How do you get a small helical protein to hold a surface built largely of loops, where acidic side chains mingle with exposed backbone and a few nonpolar groups? That is the problem posed by this site on a DUF6630 domain-containing protein from Hymenobacter. All structures here are models, and each effect on binding is a computed judgment of the modelled interface, never a measurement.

The target: MNSTSLNQFIQLFTLDDAAATQRVSERLALVLRNPEMYAERFAEELEERGIVAPLPPQELRDIALIDALLSEDLAWESDWNDTAPTIAEGLNEILAQQKRAARLKPTTLAGRREPGPEQLDTVHDALEKLGLALVLFTLDSDSYPLGIVAEEQVEQVRALAGELGFEVVVY

The starting binder, a 69-residue minibinder: RRFPWRRSRFFRRIFKKALKHFGPKKIRRYREIFEEYGEEGVEEVEEELPEEDKEILKALARYLYYYAN

The predicted pose of the binder on its target:
């Protein structure tokens, strides 16, 4: 496993926070190298998700990425029926953690009656105006785990995720 | 926040599969076609796609119809 690529990938979400980069990178290095030990060490978090039996390594890696970023407030997990204002409030917590001054304006997104997919498009459009992009992490559940990266880094996100074996959707 | 694993639903899995396959820009375009022209518009796009892509798009159209009605 290329630890330089892993650090570079994580830095797209943690930015200048070297301590968070190290914490997330070490957690992900564990799941990539020794998924059985990861499942034992993080069993309580997995049980909170209802995961009590072994998963294929690929699914465990995808969950580990989500959980690592959630533990640093760099991801926000949307319920399938959350509206764009609620999602925007959650995403603003990520922006604060990333020490960005920009904020989504949830009240400008109110009143939309759309399926879940349209809510994600709505919040991405708002992020794009701020020079940012929405990332959707893979999870086989009712939820939409979300992150934020700089718009100019979307191709780097795709390239590094592919190299590392993480399945993500970049808007 | 963290959600239970076992709450998945058939139609939401269809959307996630389509989203991974086509990407969000194409999904948005297909949704716009569906909203303007219904399933018939989606079927016209479908005729020019490879068979695997056709099956995924058909499933997406059923998802869009279900949640629109």
């Amino acid at each position: 496993m290329n630890s330089t690529s892993l650090n570079q990938f994580i830095q797209l979400f943690t930015l200048d926070d070297a301590a968070a980069t190290q914490r997330v990178s070490e957690r992900l290095a564990l799941v990539l190298r020794n998924p059985e030990m990861y499942a034992e060490r993080f069993a309580e978090e997995l049980e909170e998700r209802g995961i009590v039996a072994p998963l294929p390594p690929q699914e465990l890696r995808d969950i580990a990425l989500i959980d690592a970023l959630l533990s640093e407030d760099l991801a926000w997990e949307s319920d399938w029926n959350d509206t764009a204002p609620t999602i925007a409030e959650g995403l603003n917590e990520i922006l604060a953690q990333q020490k960005r001054a920009a904020r989504l304006k949830p009240t400008t997104l109110a009143g939309r009656r759309e399926p879940g997919p349209e809510q994600l498009d709505t919040v991405h459009d708002a992020l794009e105006k701020l020079g940012l992009a929405l990332v959707l992490f893979t999870l086989d559940s009712d939820s939409y785990p979300l992150g934020i990266v700089a718009e100019e880094q979307v191709e780097q996100v795709r390239a590094l995720a592919g190299e590392l074996g993480f399945e993500v959707v970049v808007y | 926040r963290r959600f239970p694993w076992r709450r998945s639903r058939f139609f939401r899995r269809i959307f996630k599969k389509a989203l991974k396959h086509f990407g969000p820009k194409k999904i948005r375009r297909y949704r716009e076609i569906f909203e303007e022209y219904g399933e018939e518009g989606v079927e016209e796009v479908e005729e020019e796609l490879p068979e695997e892509d056709k099956e995924i798009l058909k499933a997406l159209a059923r998802y869009l119809y279900y949640y629109a009605n």

Edits always refer to the binder, and each candidate is built on, and compared with, the running best.

The first candidate is R1T+S8N+K16R+L19N. The starting binder cannot be placed reliably, so the old residues have no known partners. The set underperforms in silico and is dropped. Its placement is just as uncertain, leaving no contacts to explain why.

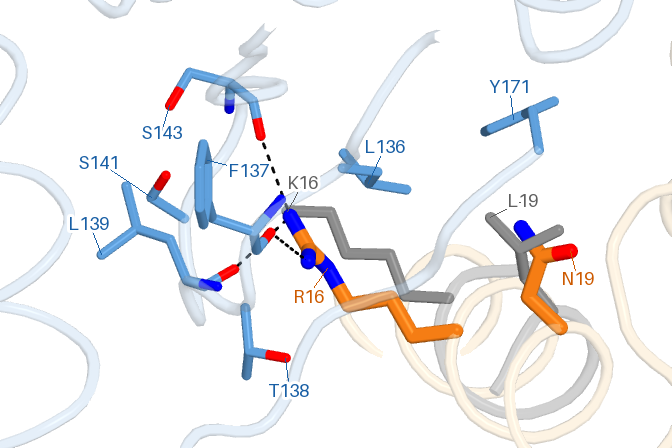
K16R and L19N near target L136, T138, L139 and Y171, with old side chains in gray, new ones in orange and target residues in blue. Throughout, dashed lines are the polar contacts of just the one model drawn; the text goes by what most predictions agree on, which may be fewer bonds.

R2E+R12T+F15Y also begins without known contacts. It is predicted to boost binding and becomes the running best. A definite pose emerges, with helix 1 laying T12 against target D142 and Y144, and Y15 against target P117, while E2 stays free. Compact threonine may fit where arginine cannot, though the edits share the credit.

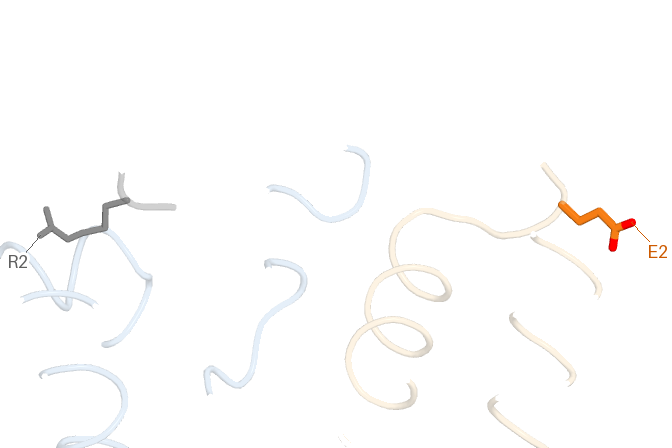
R2E, with the old binder laid onto the new pose and no target residue close enough to draw.

R6A+E46A replaces residues in helices 1 and 3 that have no lasting hold on the target. The calculation favors the pair, and it is kept. Neither alanine makes contact, but R9 and Y67 gain hydrogen bonds to the backbone of target D140 and P115, respectively, and Y67 meets target P117. The benefit looks indirect, perhaps through alanine's preference for helices.

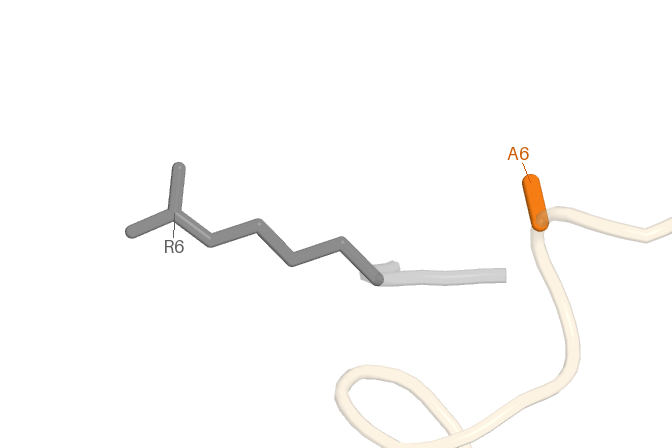
R6A, with the old binder laid onto the new pose and no target residue within drawing range.

In I27V+Y63V, the helix 2 isoleucine is off the interface, while the helix 4 tyrosine rests on target P117. This candidate outperforms in silico and is carried forward. Neither valine engages the target, and Y67 loses its backbone hydrogen bond, so the contacts do not explain the gain.

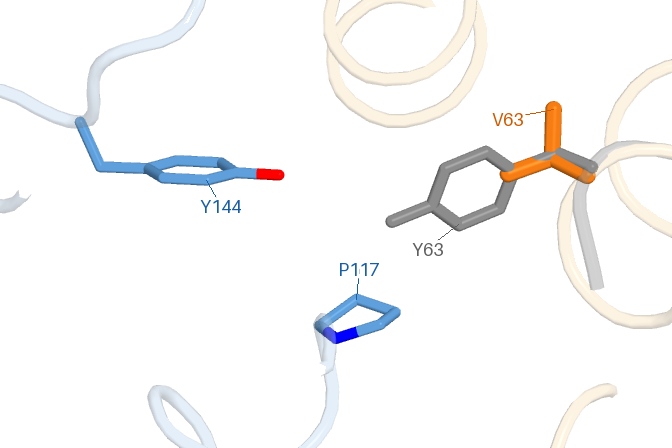
Y63V beside target P117 and Y144.

K20R+R28Y+R31L+E35Q alters the noncontacting E35 and three salt bridges: K20 to target E167, R28 to target D125 and R31 to target D121. It is predicted to diminish binding sharply and is discarded. The pose shifts and all three bridges vanish, leaving R20, Y28 and L31 against target V169, D121 and P117, respectively. Stripping positive charge from helix 2, opposite an acidic target helix, is a likely cause.

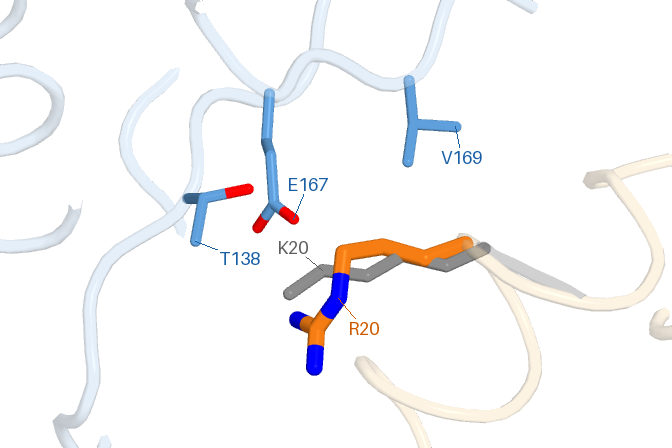
K20R with target T138, E167 and V169.

Next comes W5E+F11L+T12F+F34Y. W5 grazes target W80, T12 sits on target D142 and Y144, and the phenylalanines have no steady partners. The combination is predicted to be harmful and is set aside. E5 meets target W80, and F12 spreads onto target W80 and S143, but R9 trades its backbone hydrogen bond for a salt bridge to target D142. The larger ring may hold helix 1 at a less suitable distance.

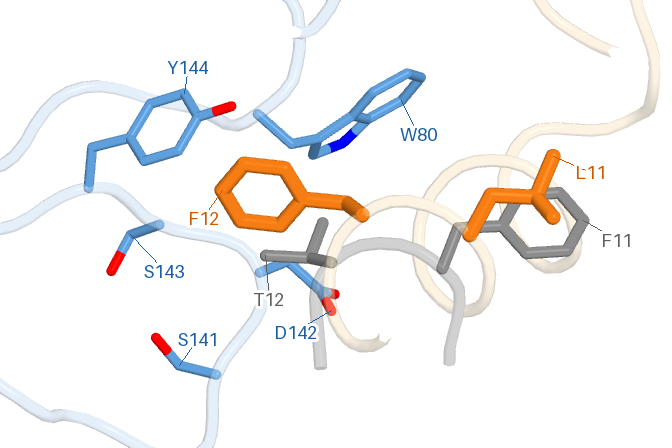
T12F and F11L near target W80, D142, S143 and Y144.

Y15R+L19K puts charges where Y15 covers target P117 and L19 brushes target L136, V169 and Y171. The calculation strongly disfavors it, so the running best stands. No reliable pose remains, plausibly because this nonpolar patch offers little compensation for pulling charges out of water.

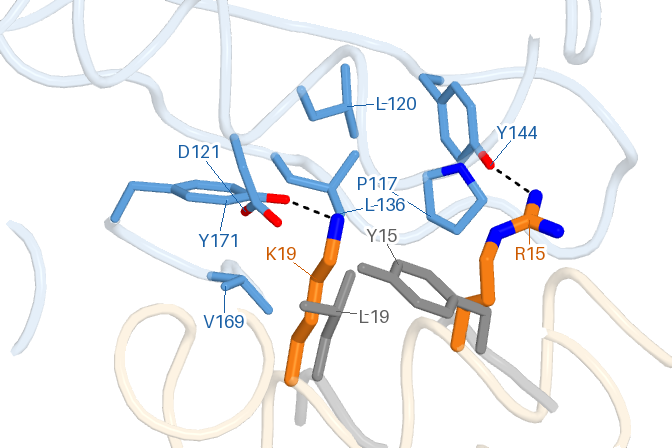
L19K and Y15R among target P117, L136, Y144, V169 and Y171.

With E2N+W5P+S8G+R31Y, the old E2 is free and W5 skims target W80. S8 touches that ring and hydrogen-bonds to target D142, while R31 pairs with target D121. The candidate underperforms in silico and is not kept. P5 loses contact, G8 retains little, and Y31 hydrogen-bonds to target E118 instead. The lost salt bridge and a flexible glycine in helix 1 may outweigh new backbone hydrogen bonds from T12 and Y15.

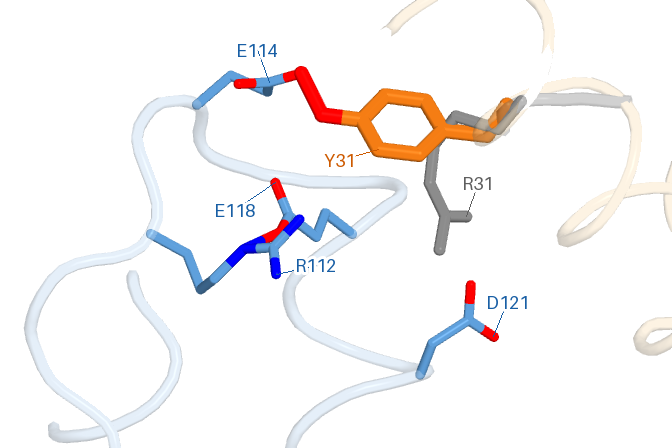
R31Y with target R112, E114, E118 and D121.

R13F+R28M+Y67E changes the residues that engage target D140, D125 and P117, respectively. The predicted effect is severely deleterious, and the edits are rejected. The binder can no longer be placed with confidence. Removing two salt bridges while adding a carboxylate near an acidic surface could account for that.

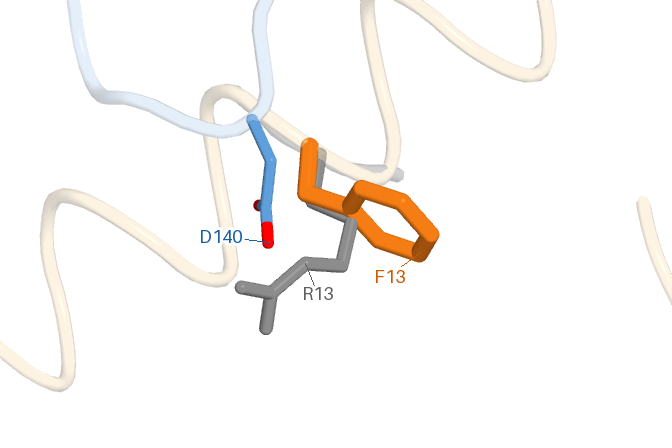
R13F beside target D140.

S8A+L64F gives up the serine that contacts target W80 and D142, and enlarges a helix 4 leucine with no steady partner. The pair is predicted to be beneficial and joins the running best. A8 still touches target W80, so the serine hydrogen bond seems expendable. F64 reaches target P117, a good match because proline rings stack well with aromatics. Y15 also gains a hydrogen bond to that proline's backbone, and K16 one to target S141.

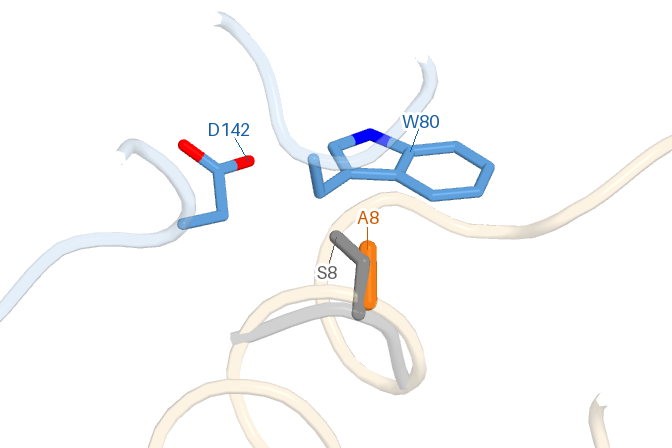
S8A next to target W80 and D142.

Y15R+R31Y swaps a tyrosine and an arginine. Y15 holds target P117 and Y144, while R31 lies along target E118 and pairs with target D121. Binding is predicted to diminish greatly, and the swap is abandoned. Again the pose is unresolved. Both candidates containing Y15R end this way, suggesting that the ring matters, although neither isolates it.

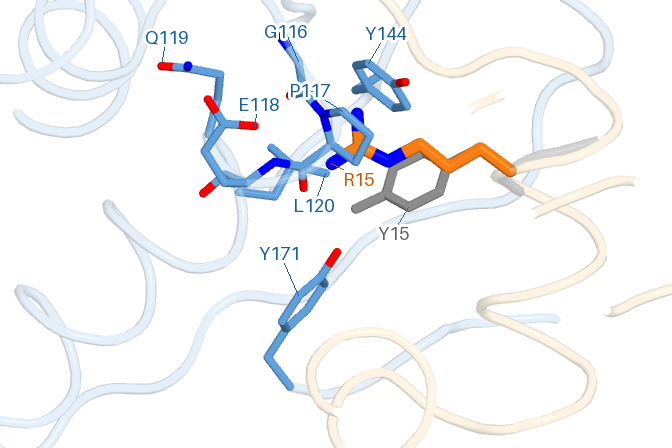
Y15R, with the variant laid onto the earlier design's pose, near target P117, E118, Y144 and Y171.

F11L+H21E edits two helix 1 residues that do not engage the target. It is predicted to be roughly neutral, leaving the running best unchanged. The replacements make no steady contacts either, which probably explains the tolerance and makes F11L an unlikely culprit in its earlier set.

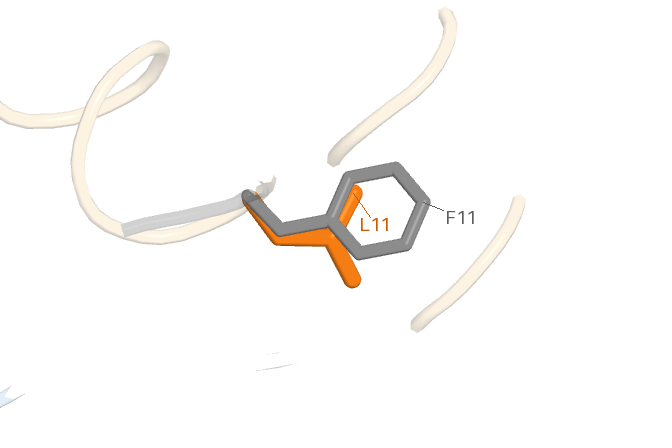
F11L, with no target residue near enough to show.

P24I+R28M concerns helix 2, where P24 nestles against target V169 and Y171, and R28 bridges to target D125. This pair underperforms badly in silico and is dropped. No dependable placement survives. Proline may both start the helix and fit the nonpolar patch, but the lost charge could equally be responsible.

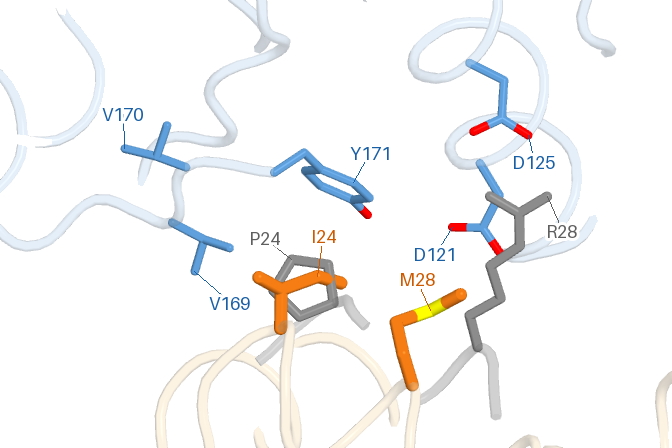
P24I and R28M facing target D121, D125, V169 and Y171.

In R1L+K16R+K20Y+Y67F, the old R1 is free, K20 pairs with target E167, and Y67 covers target P115, G116 and P117. K16 hydrogen-bonds to the backbone of target L139, S141 and S143. The set is disfavored by the calculation and goes no further. Y20 loses the bridge, F67 meets target W80 and P117, and R16 keeps only the backbone bond to target L139. Lysine's compact ammonium group probably suits this loop better than a flat guanidinium.

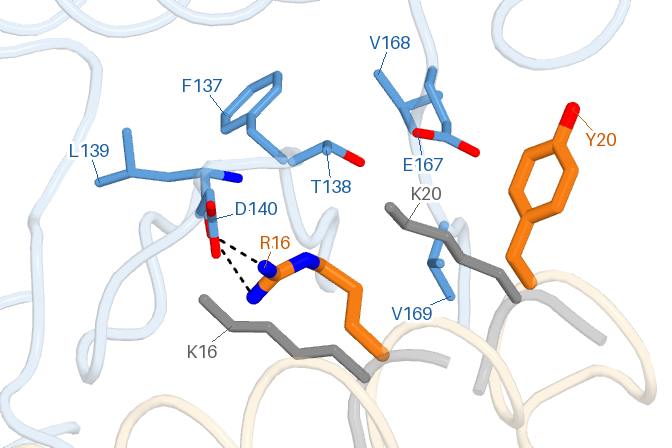
K16R and K20Y near target T138, L139, E167 and V169.

R1S+K20S shortens the free R1 and the lysine that touches target T138 and bridges to target E167. It is predicted to be about harmless, and the running best stays. S20 merely grazes target V169. That salt bridge therefore seems dispensable, which shifts suspicion for earlier losses toward the edits accompanying K20R and K20Y.

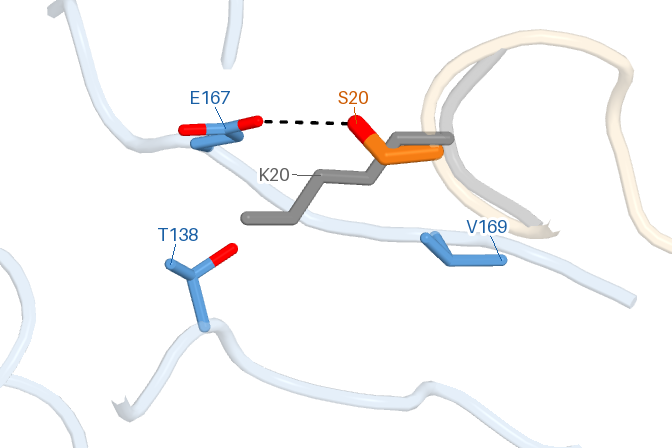
K20S with target T138, E167 and V169.

R9M+R28V replaces one arginine lying against target S141 and another paired with target D125. The change is predicted to be deleterious and is not adopted. M9 spreads across target D140, S141 and D142, and V28 still touches target D121, but neither can offset those negative charges. Every candidate that replaces R28 has lost ground, though always with other edits.

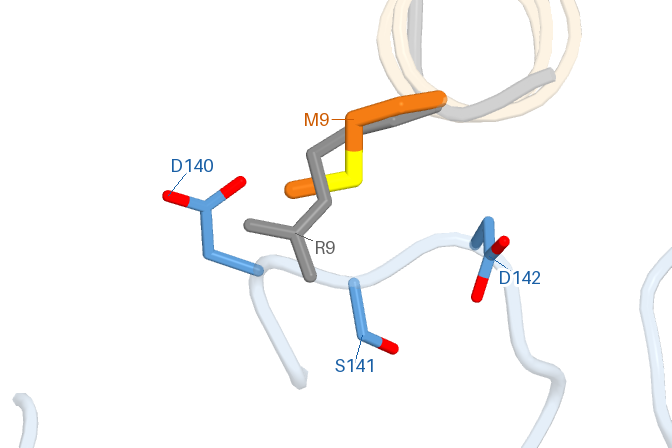
R9M beside target D140, S141 and D142.

W5P+E52D+Y67F+A68L changes three residues currently off the interface, plus the tyrosine over target P115 to P117. It is predicted to be helpful and becomes the running best. F67 reaches target W80 and hydrogen-bonds through its backbone to target R112, while L68 joins the cluster around target P117. P5 skims target W80, D52 stays free, and F3 settles on target E114 and P115. Better nonpolar coverage likely outweighs R1 approaching the like-charged target R112. W5P and Y67F both appeared in losing sets, so a set's outcome need not describe each member.

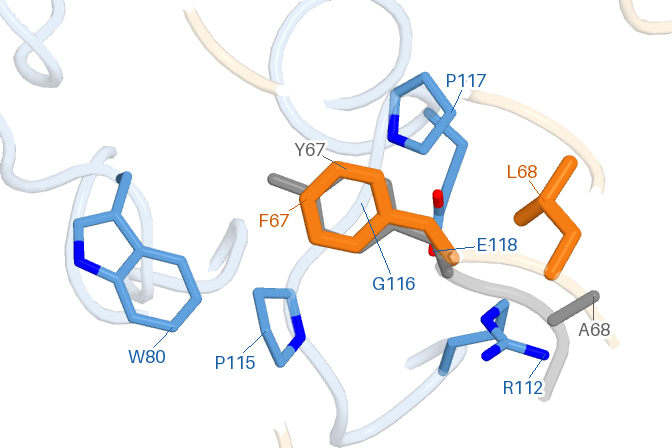
Y67F and A68L near target W80, R112, G116 and P117.

R31L+L68M edits two neighbors of target P117. L68 leans on its ring, while R31 hydrogen-bonds to its backbone and pairs with target D121. The calculation heavily disfavors this candidate, and it is discarded. The pose shifts, with L31 on target P117, M68 on target E114, and F3 losing its contacts. Both R31L candidates shift this way, suggesting that the arginine helps orient the binder.

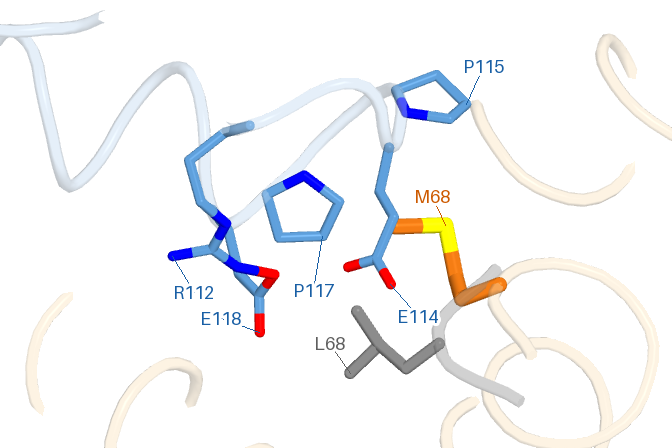
L68M with target R112, E114, P115 and P117.

The overall best carries R2E+R12T+F15Y, R6A+E46A, I27V+Y63V, S8A+L64F and W5P+E52D+Y67F+A68L. It far outperforms the start in silico, with a confidently predicted interface.

Its sequence: REFPPARARFFTRIYKKALKHFGPKKVRRYREIFEEYGEEGVEEVAEELPEDDKEILKALARVFYYFLN

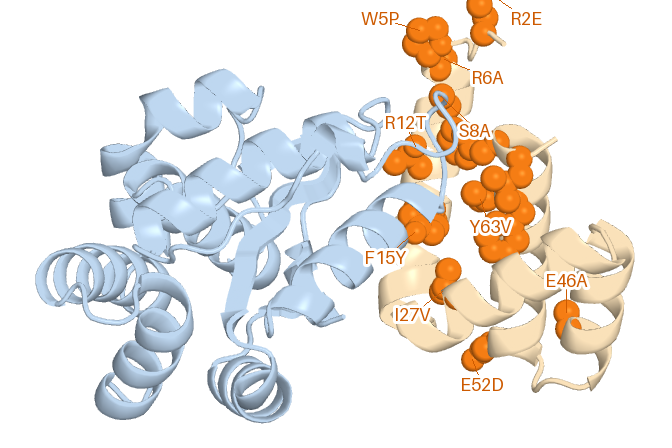
The final complex, with the target in pale blue, the binder in pale orange and side chains that differ from the start as orange spheres.

For this target, the predictions favor a nonpolar center bordered by positive charge. Binder Y15, F64, F67 and L68 surround target P117, while F3, A8 and T12 meet target W80, and P24 fits against target V169 and Y171. The favored polar anchors are lysine at binder position 16 for the loop backbone, and arginines at 9, 13, 28 and 31 for target D142, D140, D125 and D121, respectively. Binder positions 11, 20 and 21 appear more forgiving. With the caveat that edits came in groups, the predictions argue against charges at binder positions 15, 19 and 67, bulk at 12, glycine at 8, arginine at 16, and uncharged replacements for R28 or R31.